# Fitting a nanobody to the Tyr76–Phe85 face of a nucleotidyltransferase domain

The target is a nucleotidyltransferase domain-containing protein from Parashewanella, and the sequence used here may be only one domain of it. The binder is a nanobody, a single antibody domain that reaches its target mostly through three loops, CDR1, CDR2 and CDR3. Each change in binding described below was predicted, not measured, and the structures are computed models too.

Target sequence: MIEIRKKDLLTIKHIAANTLIDGSKLWAYGSRVKGTSYEASDLDLVIITPKGKVNDIVDFREKLQESTLPILVQAYGWEYLPEHFKASIKTCYEEILF

Starting nanobody: QVQLQESGGGLVQAGGSLRLSCAASGSTSGIISMGWYRQAPGKEREFVAGILRAGFTAYADSVKGRFTISRDNDTVYLQMNSLKPEDTAVYYCAADVLISRRDGELEEYWGQGTQVTVSS

Co-folded model of the target and the binder:
């Protein structure tokens, strides 16, 4: 379970559904998934883009920043991450369905 | 462009500790990750520890539980505890900088390295 308010999770789901290419996946990781977060912790997300498609990751981040979310959301494209981060994230993540 | 400056290397006995620092300067807003690699004589450079700008960390199996990476703004630290002779290497700081929003291309920047020597 992601350590975040239900209201904020719904906001993230709404923005993802209206911004990301159909078939994209959204994974949460980091302290809010590991159970080590504090109130001001960032929410860490990766976006998994379907093969042959392109998501505008900066646009997604900007929409989250312009929203009512009370926390910073860090979002990276999965395909951009170095392999050692991918390996670590795969040990402890939670998918956000949208 | 990013410049990286390592410090904190030295000679230490097995079982001892060292703390490495790496300060990034220049155009640092595009850095998505920083980390440490090491290269022993006659061996290939290997990943040691990395940290994303958001604080997520990754470690090589050989150092888990002994080394801790942390970040304060554009400076990363590597706390190395319980050092072993096999940890002897030149330690390099590295940064990955996002240079293309659309393509997600990264450019790697490297420091000049700092020697860590662990005597038995």
């Amino acid at each position: 379970m992601i350590e975040i308010r239900k209201k904020d999770l719904l906001t993230i789901k709404h923005i993802a559904a209206n911004t990301l290419i159909d078939g994209s996946k959204l994974w949460a990781y980091g302290s809010r998934v590991k159970g080590t977060s504090y109130e001001a912790s960032d929410l860490d997300l990766v976006i998994i883009t379907p093969k042959g498609k392109v998501n505008d990751i900066v646009d997604f981040r900007e929409k989250l920043q312009e929203s009512t979310l009370p926390i910073l959301v860090q979002a990276y494209g999965w395909e951009y991450l170095p392999e050692h981060f991918k390996a670590s994230i795969k040990t402890c993540y939670e998918e956000i369905l949208f | 462009q990013v410049q990286l400056q390592e410090s904190g290397g030295g000679l230490v006995q097995a079982g001892g500790s060292l703390r490495l620092s790496c300060a990034a300067s220049g155009s640092t807003s595009g850095i998505i990750s920083m980390g440490w690699y090491r290269q022993a004589p006659g061996k290939e450079r290997e990943f040691v520890a990395g940290i994303l700008r958001a604080g997520f960390t990754a470690y090589a199996d050989s150092v888990k539980g002994r080394f801790t990476i942390s970040r304060d703004n554009d400076t990363v630290y590597l706390q190395m505890n319980s050092l072993k002779p096999e940890d002897t290497a030149v330690y390099y700081c590295a940064a990955d900088v996002l240079i293309s929003r659309r393509d997600g291309e990264l450019e790697e920047y490297w420091g000049q390295g700092t020697q860590v020597t662990v005597s038995s």

Residues are numbered sequentially along each chain, so the nanobody's numbers may differ from standard antibody schemes.

In the starting model, CDR2 does much of the work. Its Phe56 lies against the target's Tyr29, Gly30, Phe85, Ser88 and Ile89, while Leu52 meets Tyr76, Leu81 and Phe85. Ala58 touches His84 and Phe85, and Ala54 rests on Gln74. Ser33 in CDR1 also reaches Phe85, and Phe47 in the framework covers His84. CDR3 adds Arg101 against Val58 of the target and a backbone hydrogen bond from Arg102 to Tyr80. The target thus offers a largely aromatic and greasy patch, with polar groups around it.

Each design below changes one or two residues of the parent sequence, meaning the best design up to that point.

## Ser33 to Val and Phe56 to Trp

It seems that Ser33 to Val with Phe56 to Trp, placed in the parent sequence, is predicted to be strongly unfavorable to binding. The parent was kept.

In the parent, Ser33 touched the target's Phe85, and Phe56 filled a site bordered by Tyr29, Gly30, Phe85, Ser88 and Ile89. The model could not place the double mutant reliably, so its new contacts are unknown. Tryptophan is aromatic like phenylalanine but larger, and may be too big for that site. The two mutations came together, so neither can be blamed alone.

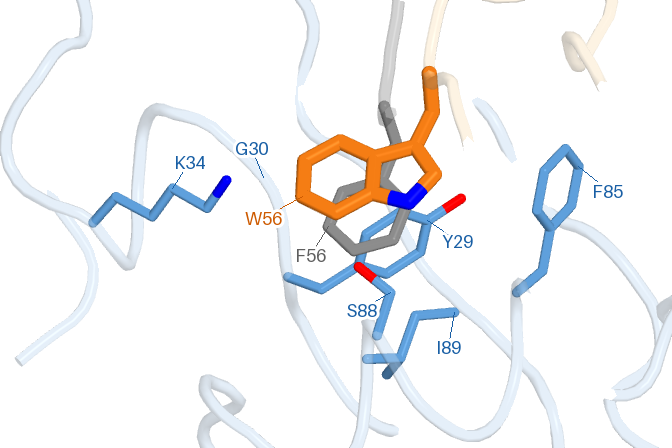
Phe56 to Trp, with the old side chain in gray, the new one in orange and target residues including Tyr29, Phe85, Ser88 and Ile89 in blue. Each close-up shows one of several predicted models, with close polar atoms joined by dashes; the text counts only contacts that most of the models share.

## Leu52 to Ser

Binding to the target was examined for the Leu52 to Ser design, and the prediction is a large loss relative to the parent sequence, which therefore stayed in place.

Leu52 sits in CDR2, where its side chain met the target's Tyr76, Leu81 and Phe85, all with nonpolar surface to share. Serine is smaller and polar, so it probably gives up much of that greasy contact. The variant had no trustworthy placement, so what replaced the contact cannot be read from the model.

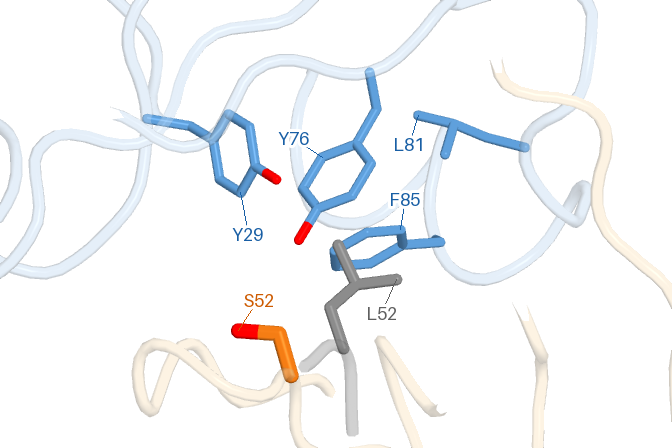
Leu52 to Ser beside the target's Tyr29, Tyr76, Leu81 and Phe85.

## Phe56 to His and Ala58 to Leu

Predicted binding after Phe56 to His with Ala58 to Leu: reduced, tentatively. The parent sequence was unchanged.

Both residues belong to CDR2 and both touched the target's Phe85; Phe56 also reached Tyr29, Gly30, Ser88 and Ile89, and Ala58 reached His84. Histidine keeps an aromatic ring but is more polar than phenylalanine, which may suit this site less well. Leucine is much larger than alanine, and the pair does not show which change mattered. The model settled on no dependable arrangement.

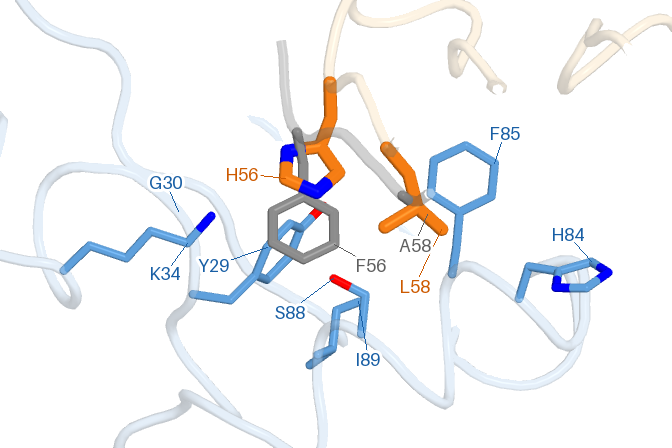
Phe56 to His and Ala58 to Leu, near target residues including Tyr29, His84, Phe85 and Ile89.

## Leu52 to Trp

It seems that Leu52 to Trp, placed in the parent sequence, is predicted to be strongly unfavorable to binding. Leu52 was retained.

This mutation kept a nonpolar character at the position facing the target's Tyr76, Leu81 and Phe85, but added a great deal of bulk. The likely reading is that the space suits leucine and not a much larger ring system. That remains an inference, since the variant's own position on the target was uncertain.

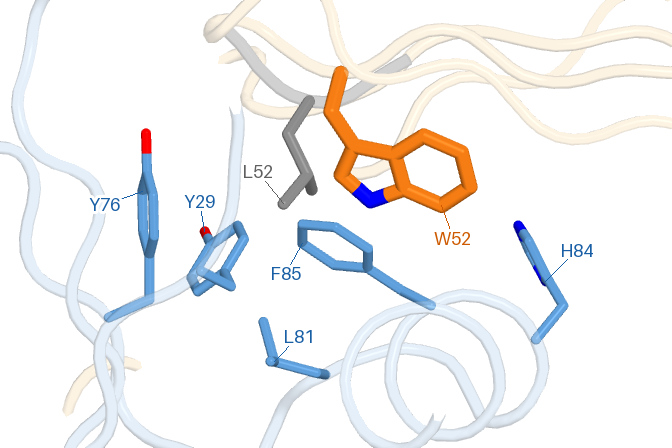
Leu52 to Trp, with the target's Tyr29, Tyr76, Leu81, His84 and Phe85.

## Ala58 to Val

Binding to the target was examined for the Ala58 to Val design, and the prediction is a gain over the parent sequence. Val58 was carried forward.

Ala58, near the end of CDR2, had touched the target's His84 and Phe85. Valine kept Phe85 and picked up Ser88, while the contact with His84 dropped out. The modestly larger nonpolar side chain probably covers Phe85 better. In CDR3, the binder's Asp96 also came to rest against Pro82 of the target.

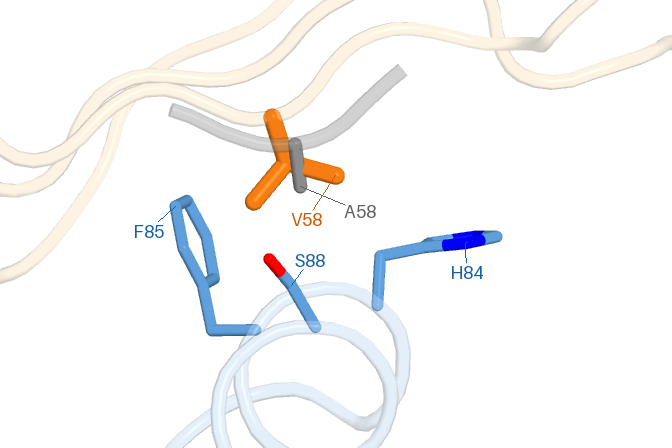
Ala58 to Val beside the target's His84, Phe85 and Ser88.

## Ile51 to Pro and Val58 to Ile

Predicted binding after Ile51 to Pro with Val58 to Ile: greatly reduced, tentatively. The parent sequence kept both of its residues.

Ile51 made only marginal contact with the target's Phe85, whereas Val58 lay against Phe85 and Ser88. Isoleucine is just slightly larger than valine; proline is a bigger change in kind, because it restricts the backbone and could disturb CDR2. Still, the mutations were not separated, and the model gave no reliable view of the variant's contacts.

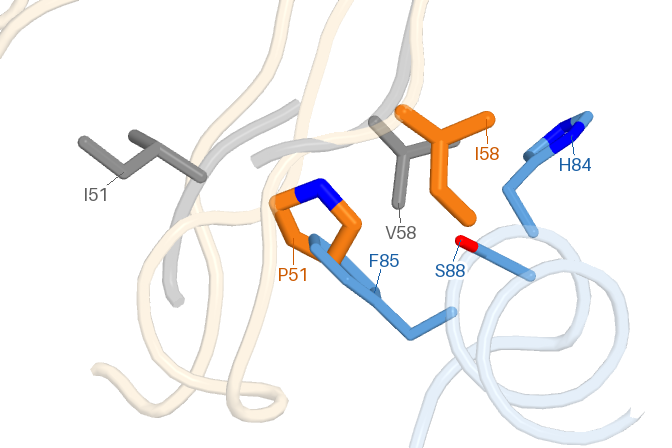
Ile51 to Pro and Val58 to Ile, laid onto the earlier design's pose near the target's His84, Phe85 and Ser88.

## Phe56 to Gly and Val58 to Ser

It seems that Phe56 to Gly with Val58 to Ser, placed in the parent sequence, is predicted to be strongly unfavorable to binding. Neither mutation was kept.

Phe56 had spanned the target's Tyr29, Gly30, Phe85, Ser88 and Ile89, and Val58 had covered Phe85 and Ser88. Glycine has no side chain, and serine is small and polar, so together they remove much of the nonpolar surface that CDR2 offered here. That loss is a plausible cause, though the share due to each mutation is unknown and the binding position was unresolved.

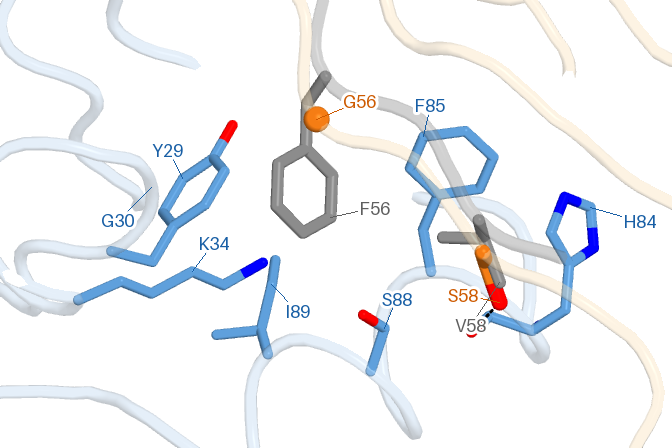
Phe56 to Gly and Val58 to Ser, near target residues including Tyr29, His84, Phe85, Ser88 and Ile89.

## Val58 to Leu

Binding to the target was examined for the Val58 to Leu design, and the prediction is a loss relative to the parent sequence. Val58 stayed.

Here the model did show the contacts. Leu58 kept the target's Phe85 and Ser88 and added His84, and the binder's Tyr37 gained a hydrogen bond and packing with His84. In exchange, Ser33 lost Phe85, and Phe56 lost Ser88 and Ile89. The extra size of leucine may have cost its neighbors their places, so more contact at one position did not mean better predicted binding overall.

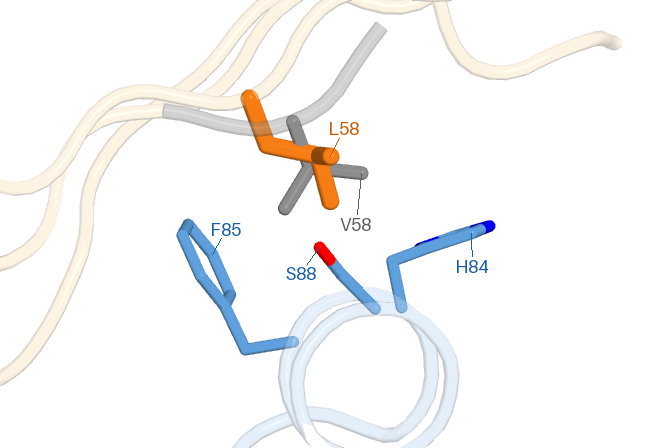
Val58 to Leu beside the target's His84, Phe85 and Ser88.

## Ala54 to Tyr and Phe56 to Met

Predicted binding after Ala54 to Tyr with Phe56 to Met: reduced, tentatively. The parent sequence was left as it was.

By this stage Ala54 touched the target's Gln74 and Tyr76, and its backbone hydrogen-bonded to Tyr76. Phe56 still had its full set of neighbors, from Tyr29 to Ile89. Methionine is nonpolar but lacks an aromatic ring, while tyrosine is far larger than alanine. Either change could be responsible, and with no firm placement of the variant the model cannot decide between them.

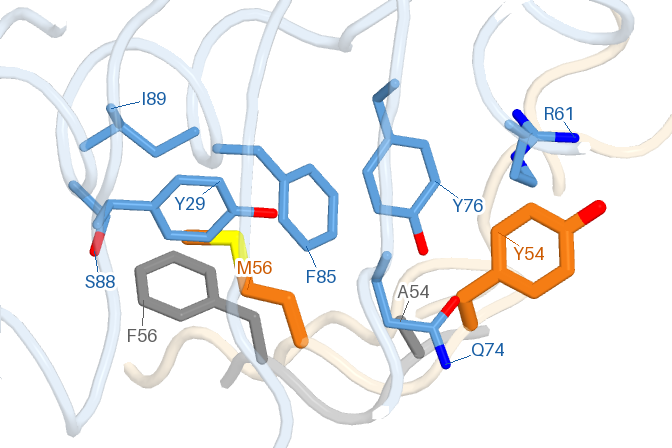
Ala54 to Tyr and Phe56 to Met, near target residues including Gln74, Tyr76, Phe85 and Ile89.

## Arg53 to Trp

It seems that Arg53 to Trp, placed in the parent sequence, is predicted to be strongly favorable to binding. Trp53 joined the parent.

Arg53 is in CDR2, and its backbone hydrogen-bonded to the target's Tyr76. Trp53 made the same backbone bond, and no new contact from its side chain was seen. The contacts therefore do not explain the size of this gain.

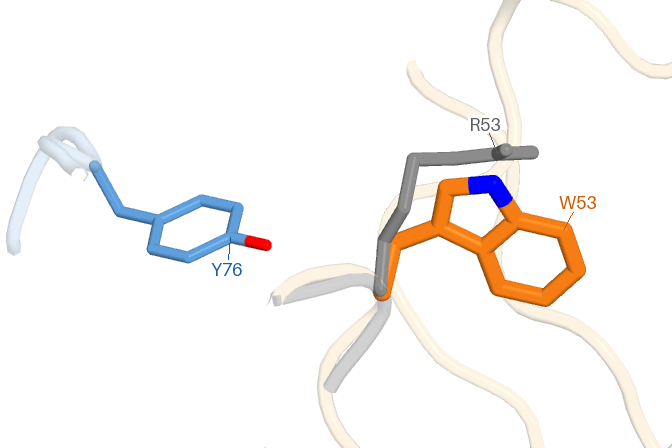
Arg53 to Trp beside the target's Tyr76.

## Leu52 to Asp and Leu98 to Ile

Binding to the target was examined for the Leu52 to Asp and Leu98 to Ile design, and the prediction is a large loss relative to the parent sequence. Both leucines remained.

Leu52 now faced the target's Tyr76 and Phe85, and Leu98 in CDR3 lay against Tyr80. Aspartate brings a negative charge to a nonpolar, aromatic setting, which is probably costly. Leucine to isoleucine is a far gentler swap, but its effect was not isolated, and the variant's contacts could not be modelled with confidence.

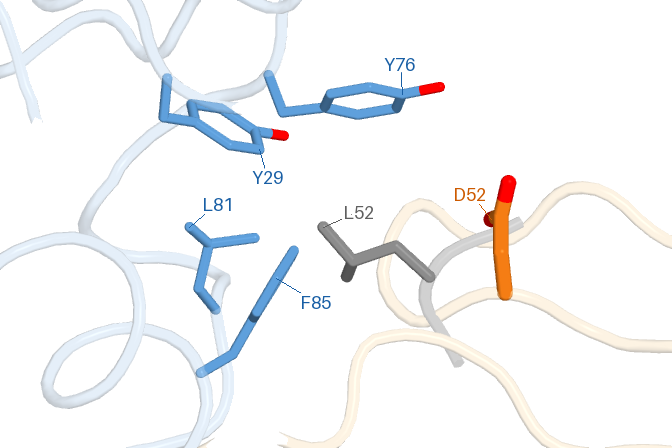
Leu52 to Asp beside the target's Tyr29, Tyr76, Leu81 and Phe85.

## Ala54 to Ser and Gly104 to Tyr

Predicted binding after Ala54 to Ser with Gly104 to Tyr: improved, tentatively. Both mutations entered the parent sequence.

Ser54 repeated what Ala54 had done, touching the target's Gln74 and Tyr76 and keeping the backbone hydrogen bond to Tyr76. The visible change was in CDR3. Gly104 had only grazed Tyr80, but the side chain of Tyr104 hydrogen-bonded to Thr49 and to the backbone of Asn55, and lay against Glu79 and Tyr80. These added contacts may account for the gain, although the two mutations were not tested apart.

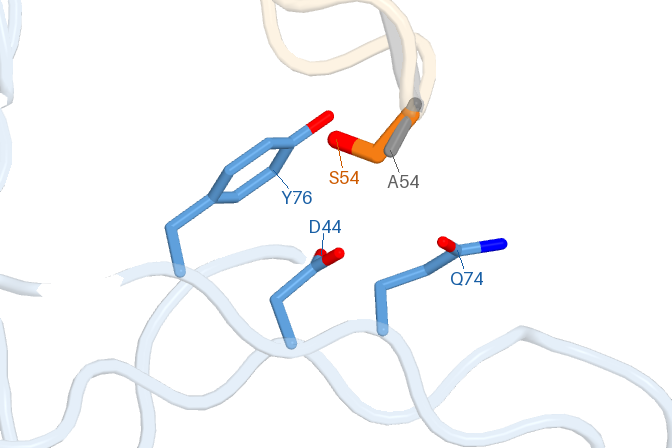
Ala54 to Ser beside the target's Asp44, Gln74 and Tyr76.

## Tyr104 to His

It seems that Tyr104 to His, placed in the parent sequence, is predicted to be inconsequential for binding. Tyr104 was kept.

His104 still touched the target's Tyr80 but lost the hydrogen bonds to Thr49 and the Asn55 backbone, along with the contact to Glu79. Since predicted binding held level, those extra contacts may count for less than they appear to. An aromatic ring against Tyr80 is what the two versions share.

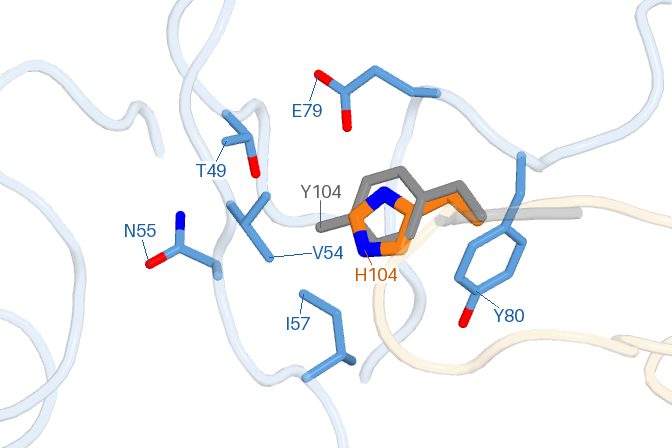
Tyr104 to His, near target residues including Thr49, Asn55, Glu79 and Tyr80.

## Val58 to Asn

Binding to the target was examined for the Val58 to Asn design, and the prediction is a loss relative to the parent sequence. Val58 stayed once more.

Val58 was now touching the target's His84, Phe85 and Ser88. Asn58 kept Phe85 and Ser88, and its side chain hydrogen-bonded to His84, including its backbone, and to Ser88. Even so, a polar side chain may be a poor trade for valine against Phe85. The binder's Arg101 also lost its salt bridge with Asp56 of the target.

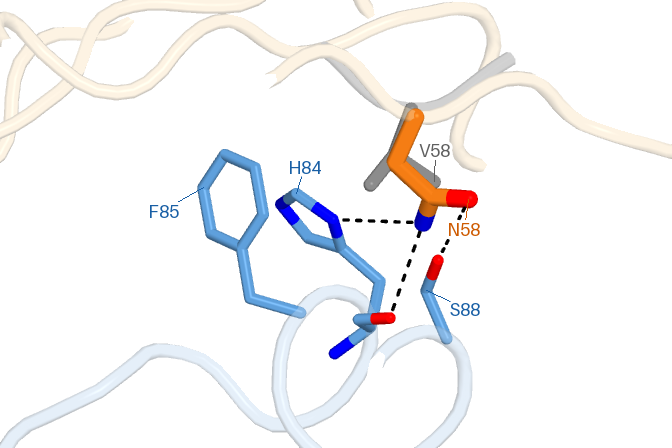
Val58 to Asn beside the target's His84, Phe85 and Ser88.

## Ser100 to Gly and Leu106 to Pro

Predicted binding after Ser100 to Gly with Leu106 to Pro: improved, tentatively. The parent sequence took on both.

Neither site gained a contact of its own. Position 100 in CDR3 had no steady contact with the target before or after, and Pro106 lay against Tyr80 just as Leu106 had. The differences were next door: Arg101 now packed against the target's Asp56, and Arg102 reached Val54 and formed a salt bridge with Asp56. Glycine and proline both alter backbone freedom, so a reshaped CDR3 is a reasonable guess, with the credit still shared.

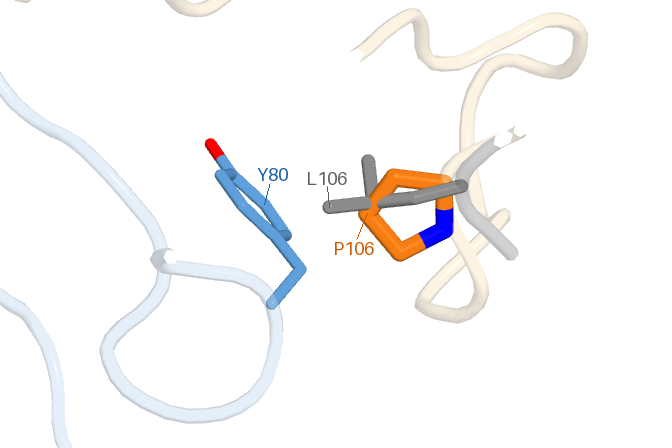
Leu106 to Pro beside the target's Tyr80.

## Leu98 to Gly and Arg102 to Glu

It seems that Leu98 to Gly with Arg102 to Glu, placed in the parent sequence, is predicted to be unfavorable to binding. The parent sequence stood.

Gly98 lost the contact with the target's Tyr80. Glu102 touched Val54, Asn55, Ile57 and Gly77, but gave up the salt bridge with Asp56 and sat close to Glu79, another negative charge. Reversing the charge in this acidic neighborhood is a likely part of the problem. Elsewhere, Ile32 lost Tyr80 and Arg101 lost Asp56, while Asp103 gained Val54. The pair leaves the two effects entangled.

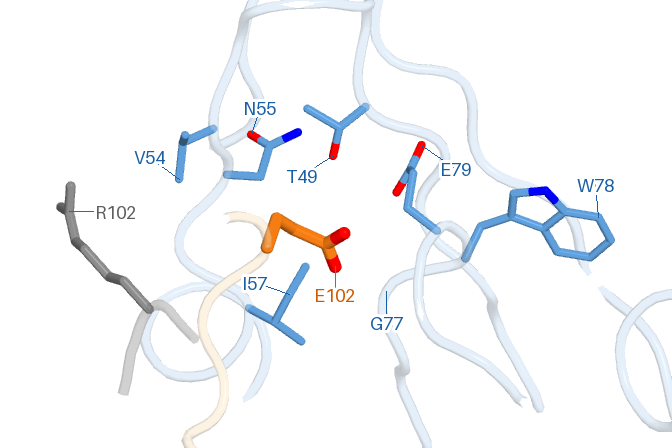
Arg102 to Glu, with the old binder laid onto the new pose, near target residues including Val54, Asn55, Ile57 and Glu79.

## The final design

The best design overall is the parent sequence as it stood after Ser100 to Gly and Leu106 to Pro. It differs from the start by Arg53 to Trp, Ala54 to Ser, Ala58 to Val, Ser100 to Gly, Gly104 to Tyr and Leu106 to Pro. Its predicted binding is far better than the starting design's, and its modelled interface is confident.

Final nanobody: QVQLQESGGGLVQAGGSLRLSCAASGSTSGIISMGWYRQAPGKEREFVAGILWSGFTVYADSVKGRFTISRDNDTVYLQMNSLKPEDTAVYYCAADVLIGRRDYEPEEYWGQGTQVTVSS

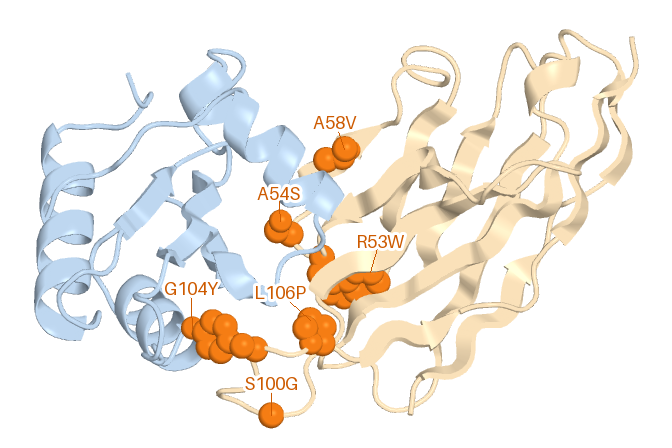
The whole final complex, with the target in pale blue, the binder in pale orange and the side chains that differ from the start as orange spheres.

## What this target wants from a binder

The predictions favor a nonpolar CDR2 set against the target's Tyr76 and Phe85. Leucine at binder position 52 looks hard to replace: serine and tryptophan each failed badly alone, and aspartate failed in a pair. At 58, valine was favored over alanine, leucine and asparagine in single changes, which points to a compact nonpolar side chain. Phenylalanine at 56 is best kept, though its replacements were only ever tested alongside other mutations.

Tryptophan at 53 is strongly favored over arginine, for reasons the contacts do not reveal. At 54, a small residue that keeps the backbone bond to the target's Tyr76 seems sensible, since serine came in with a gain and tyrosine with a loss, both in pairs.

In CDR3, the predictions favor arginines at 101 and 102 near the target's Asp56, and advise against negative charge at 102, close to Glu79. Leucine at 98, against Tyr80, is the safer choice, though its replacements were never isolated. Position 104 accepts tyrosine or histidine about equally. Glycine at 100 and proline at 106 are favored as a pair, with their separate roles unknown.